# Side-chain edits in a minibinder against a Methanobrevibacter phage-related protein

The target is a phage-related protein from Methanobrevibacter.

Target sequence: MSNNYLPKKLEIKYSHQIDGTKSIKLLNGTLLVNNPNPELIDINQIDEEKWIEFWDAVEKIGLWDLEEVYESCTLDGGFTWKIEIEYGNREINSYGANMEPKIIMGDKVYSVLEELYKSIEELISLD

Starting binder sequence: SFRERVRRVGERSVENARDEEEADEGLRRAVEELLRRGIPPDEVARVVWHALMYGRRLLAEANQ

Here is the predicted structure of the unmutated complex.
């Protein structure tokens, strides 16, 4: 195996009925990104350090501990999301509709999806 | 038109896929082909995202 900081599978999607879709998908050496504009990113342009920082963030937000399904019937015209990742010995396949996962860190409650997308933006930033 | 032909490269790459793994390989090949043809990367991304959604719709319909 070549690079242990790279995932075997990475797909994250968030679709809001009004606000549209954000997504990222790894296609063997290329990240296909829509956030909000479609982009292709050669993963060789992303430093190993940025990948390590991303995985550290994923660990801190508790992504690996999410349940498989989060659904709520309380909203019309809501949102859906899906997270599918395989990285090293870790994997997750989780999805939801109209309900986002939350994590408690100290005294604060965080949206896992919001933190994940912040981490993705840092990962694909070329600065 | 040229835009329609480019879009159809993406669609054809996945329309006969029998599962997501075949569709993903088709998409990977579509990325390579469109870049080889000199299509700007942002347009390739747009075409390939459309093709991904198109292929998933076909797979979902086939599994009903």
């Amino acid at each position: 195996m070549s690079n242990n900081y790279l995932p075997k599978k990475l797909e994250i999607k968030y679709s809001h009925q009004i606000d549209g879709t954000k997504s990222i998908k790894l296609l063997n050496g290329t990240l296909l990104v829509n956030n909000p504009n479609p982009e292709l990113i050669d993963i060789n342009q992303i430093d190993e350090e940025k990948w390590i920082e991303f995985w550290d963030a994923v660990e801190k937000i508790g992504l690996w501990d999410l349940e498989e399904v989060y659904e709520s019937c309380t909203l019309d015209g809501g949102f859906t999301w899906k997270i599918e990742i395989e990285y090293g010995n870790r994997e997750i396949n989780s999805y939801g509709a109209n309900m986002e996962p939350k994590i408690i860190m100290g005294d604060k409650v965080y949206s896992v999806l919001e933190e994940l997308y912040k981490s993705i933006e840092e990962l694909i930033s070329l600065d | 038109s040229f835009r329609e032909r480019v879009r159809r490269v993406g669609e054809r790459s996945v329309e006969n896929a029998r599962d997501e793994e075949e569709a993903d390989e088709g998409l990977r090949r579509a990325v390579e082909e469109l870049l080889r043809r000199g299509i700007p990367p942002d347009e390739v991304a747009r075409v390939v995202w459309h093709a991904l959604m198109y292929g998933r719709r076909l797979l979902a319909e086939a599994n009903q």

All structures and binding effects described here are computed predictions, not measurements.

## Trial 1: L35F

With L35F, in helix 2, the binder is predicted to bind worse than the starting design. The leucine only grazes target L40, and the phenylalanine variant cannot be placed reliably on the target. The larger, rigid ring may fit poorly here.

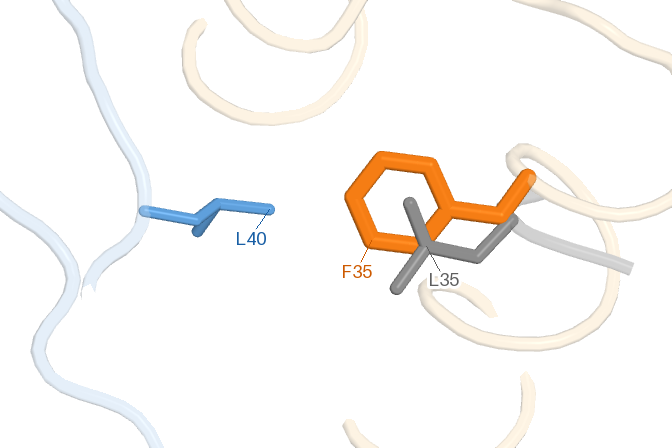
L35F beside target L40, with the old side chain gray, the new one orange and the target residue blue. Each close-up shows one of several predicted models, with close polar atoms joined by dashes; a bond that most other predictions lack is treated as absent in the text.

## Trial 2: R56Y

R56Y, in helix 3, leaves predicted affinity about the same and is not kept. The arginine forms a salt bridge with target E11 but lies near the positive target K25. Tyrosine hydrogen-bonds to E11 instead, so relief from repulsion may offset the lost charge pair.

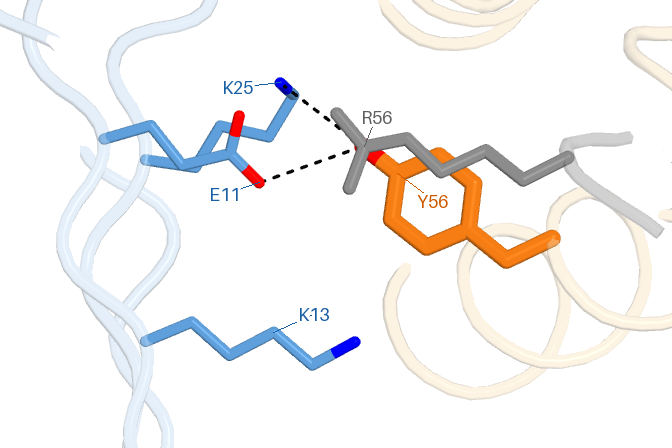
R56Y with target E11, K13 and K25.

## Trial 3: V9R

Predicted affinity decreases sharply with V9R, in helix 1. The valine has no consistent contact with the target, yet the variant has no dependable bound model. Contacts do not explain this, though a long, charged side chain could disturb the binder's own fold.

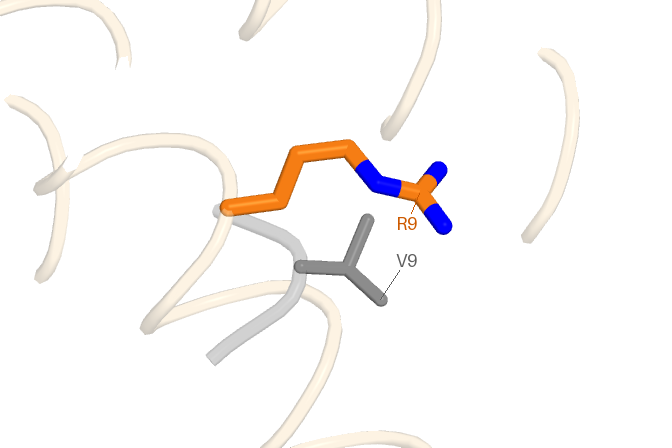
V9R, with the variant superimposed on the earlier design's pose.

## Trial 4: P41K

The P41K variant, altered in helix 3, is predicted to bind far more tightly and becomes the best design so far. Where proline only brushes target L40, lysine rests against it, probably through its hydrocarbon stem. Elsewhere, binder E20 gains a salt bridge with target K82, although binder E20 and D24 also approach the like charges of target E84 and E11, respectively. Better packing and the new salt bridge may both contribute.

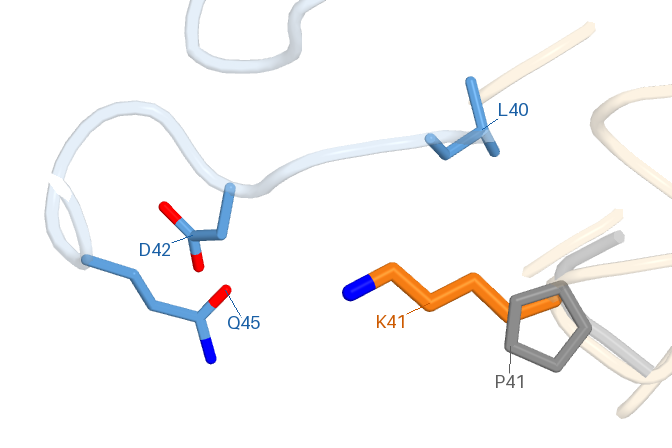
P41K with target L40, D42 and Q45.

## Trial 5: L52T

L52T, in helix 3, is far inferior by the score to the P41K design. Leucine lies against target K25, whereas threonine only skims target L32. The shorter, polar side chain probably cannot cover the lysine's nonpolar stem, and it is also less suited to a helix.

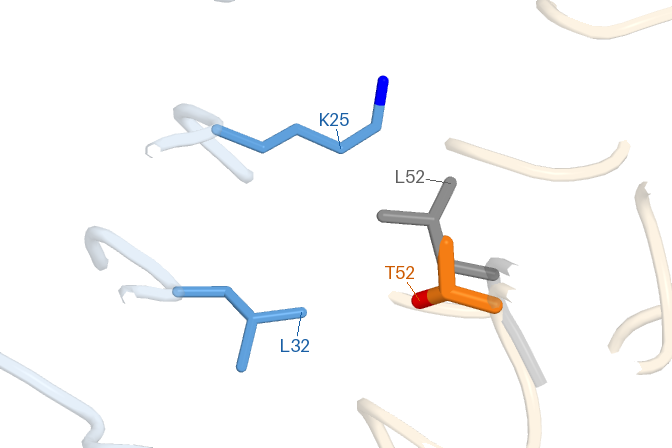
L52T with target K25 and L32.

## Trial 6: W49Q

With W49Q, in helix 3, the design is predicted to bind much more weakly. Tryptophan spreads across target strand residues T21, S23, L32, N34 and P38. Glutamine no longer reaches T21 or S23, and the salt bridge from binder E20 to target K82 disappears. This surface seems to need a broad ring.

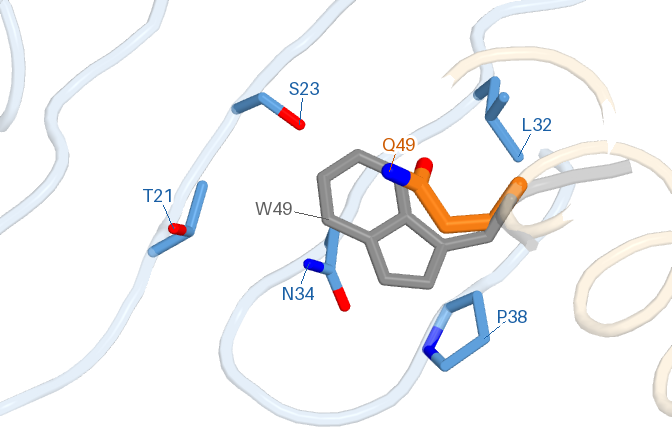
W49Q with target T21, S23, L32, N34 and P38.

## Trial 7: R46L

R46L, in helix 3, greatly decreases predicted affinity. Both side chains lie against target P38. Binder K41 gains a hydrogen bond to the backbone of target L40, while binder R28 loses contact with target L27. These modest shifts leave the size of the loss unexplained.

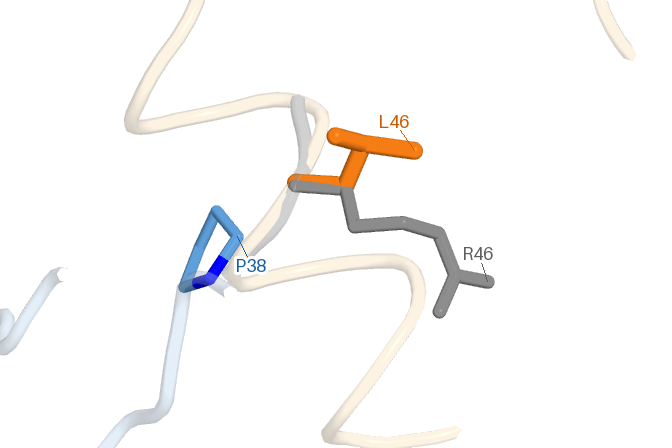
R46L beside target P38.

## Trial 8: L27Y

A binder carrying L27Y, in helix 2, is predicted to bind far worse. Binder L27 makes a hydrophobic contact with the target's own L27, and with tyrosine no reliable binding arrangement emerges. The bulky ring and its hydroxyl may be hard to accommodate.

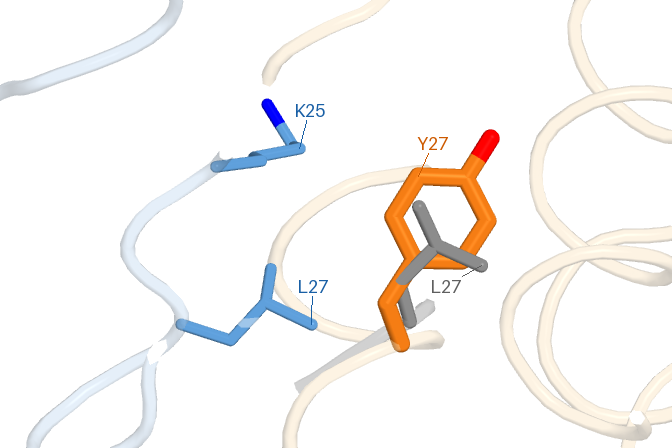
Binder edit L27Y with target K25 and L27.

## Trial 9: W49V

By the score, W49V in helix 3 is far inferior to the best design so far. Valine retains contact with target L32, N34 and P38 but, like glutamine, gives up target T21 and S23. Binder V48 now meets target L32, apparently without compensating. Hydrophobicity alone seems no substitute for tryptophan's reach.

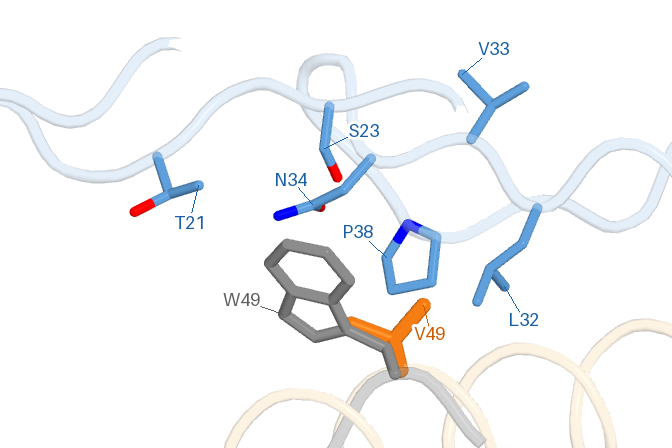
W49V with target T21, S23, L32, V33, N34 and P38.

## Trial 10: D24E

Predicted affinity decreases steeply with D24E, in helix 2. Glutamate preserves the salt bridge with target K25 and also packs against that residue. However, binder E20 loses its pairing with target K82, and binder R28 leaves target L27. The extra methylene may push neighbouring contacts out of register.

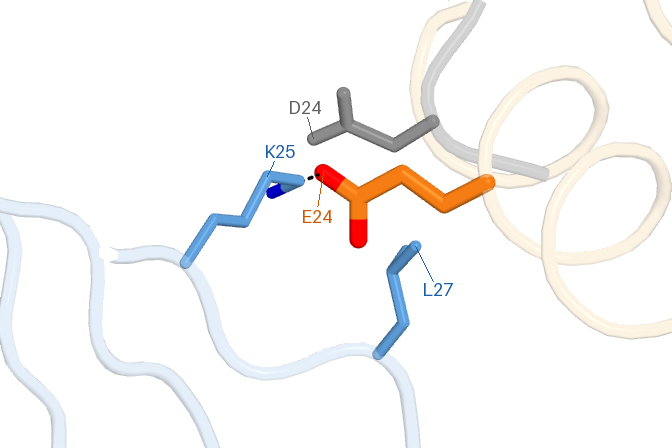
D24E with target K25 and L27.

## Trial 11: L27P

The L27P variant is predicted to bind far more weakly. The original leucine meets target L27, but the proline variant's placement is uncertain. Proline lacks a backbone amide hydrogen and probably distorts helix 2. Together with L27Y, this suggests that the position needs both a fitting shape and a regular helix.

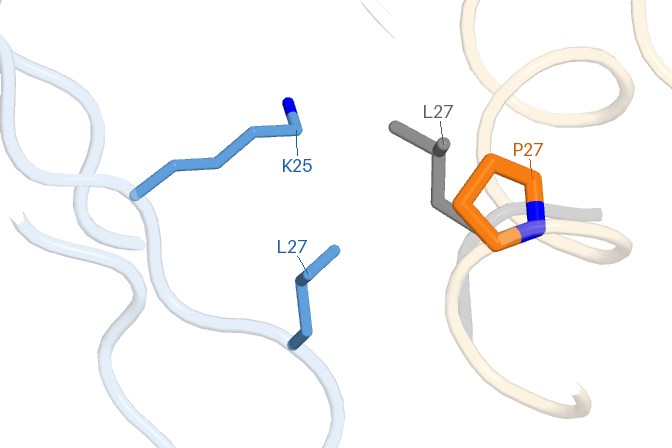
Binder edit L27P with target K25 and L27.

## Trial 12: R56H

R56H, in helix 3, is inferior by the score. Arginine's salt bridge with target E11 gives way to glancing contacts with target E11 and K13. Histidine may be too short to supply a replacement polar bond, as tyrosine does.

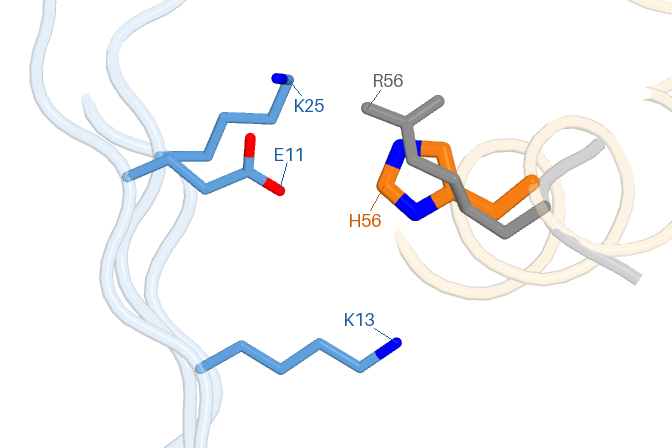
R56H with target E11, K13 and K25.

## Trial 13: R28A

Predicted affinity increases with R28A, in helix 2, which joins P41K in the best design so far. Arginine lies against target L27 and N28. Alanine keeps only the L27 contact, while binder V31 gains one with target T30. A small side chain may let the helix settle more snugly on the target's strands.

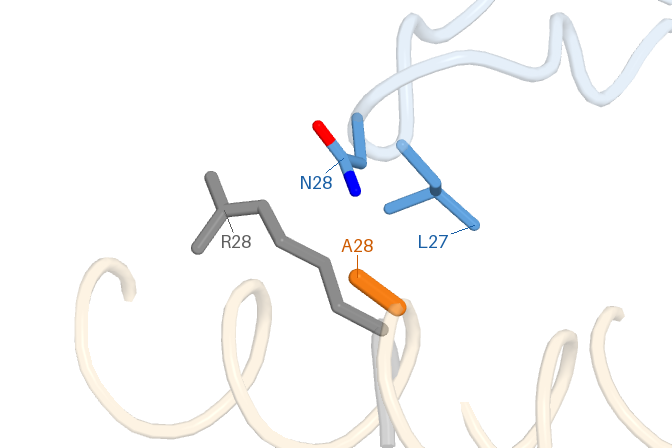
R28A with target L27 and N28.

## Trial 14: W49V

Repeated on the design carrying P41K and R28A, W49V is again predicted to bind much worse. Valine touches target L32 and P38 but misses T21, S23 and N34, and binder V31 parts from target T30. The gain in helix 2 does not appear to lessen the need for tryptophan.

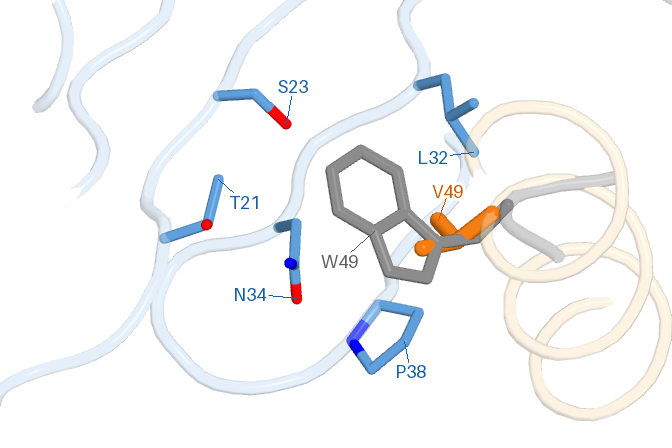
W49V with target T21, S23, L32, N34 and P38.

## Trial 15: R56E

The charge reversal R56E, in helix 3, is about equal by the score and is not carried forward. In the best design so far, the arginine lies near the positive target K25 and K82, with no salt bridge to target E11. Glutamate pairs with target K13 but approaches the negative E11. On this patch of mixed charge, attraction and repulsion plausibly cancel.

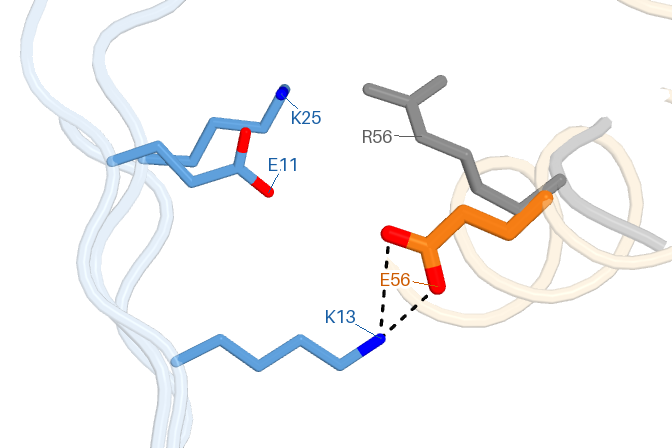
R56E with target E11, K13 and K25.

## Trial 16: A28D

With A28D, in helix 2, the binder is predicted to bind more weakly. Aspartate trades alanine's contact with target L27 for packing against target N28 and a hydrogen bond to its backbone. Packing is also lost between binder V31 and target T30, and between binder D24 and target K25. The new bond seems not to repay these losses.

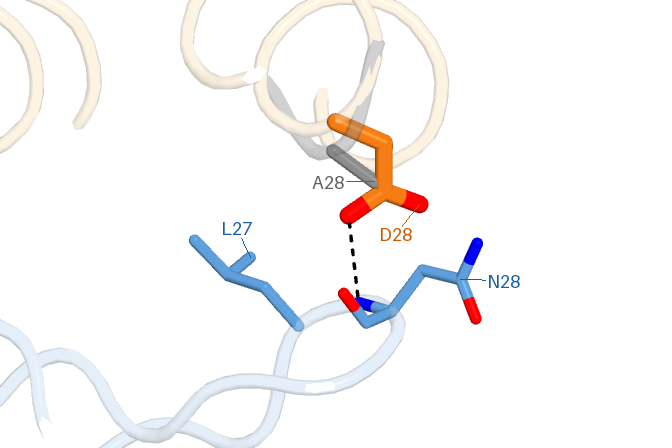
A28D with target L27 and N28.

## Trial 17: V48A

Predicted affinity is essentially unchanged by V48A, in helix 3, so valine stays. Valine only grazes target L27 and L32, whereas alanine sits against L32. Binder L35 gains packing with target L40, but binder V31 loses target T30 and binder W49 loses target L32. These shifts may balance out.

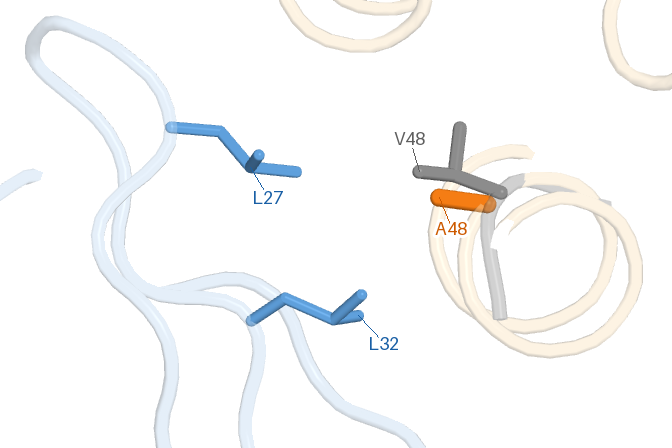
V48A with target L27 and L32.

## The final design

The best design overall carries P41K and R28A and is predicted to bind far better than the start, with a confidently modelled interface.

Final binder sequence: SFRERVRRVGERSVENARDEEEADEGLARAVEELLRRGIPKDEVARVVWHALMYGRRLLAEANQ

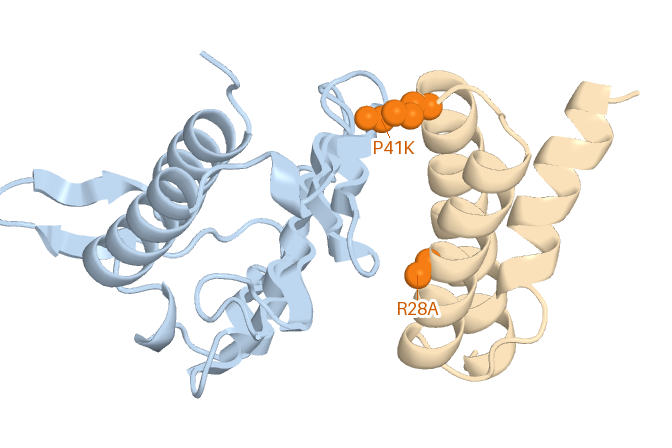
The final complex, with the target pale blue, the binder pale orange and the side chains changed by P41K and R28A as orange spheres.

## What this target wants from a binder

The predictions favor a binder that lays helices 2 and 3 across the target's strands. In helix 3, they favor a broad tryptophan at 49 over target T21, S23, L32, N34 and P38, leucine at 52 against target K25, and lysine at 41 against target L40. Arginine is preferred to leucine at 46, for unclear reasons. Binder V44 and A45 also meet target L40, but neither is varied.

In helix 2, the predictions favor leucine at 27 and a small alanine at 28, both against target L27, and the short aspartate at 24 to pair with target K25. Binder E20, V31 and E32 add contacts with target K82, T30 and N28, respectively.

Binder position 48 tolerates alanine, and 56 tolerates tyrosine or glutamate, though histidine is predicted to bind worse. The predictions argue against shrinking binder W49 or L52, lengthening D24, placing tyrosine or proline at 27 or phenylalanine at 35, and putting arginine at 9 or a charged residue at 28.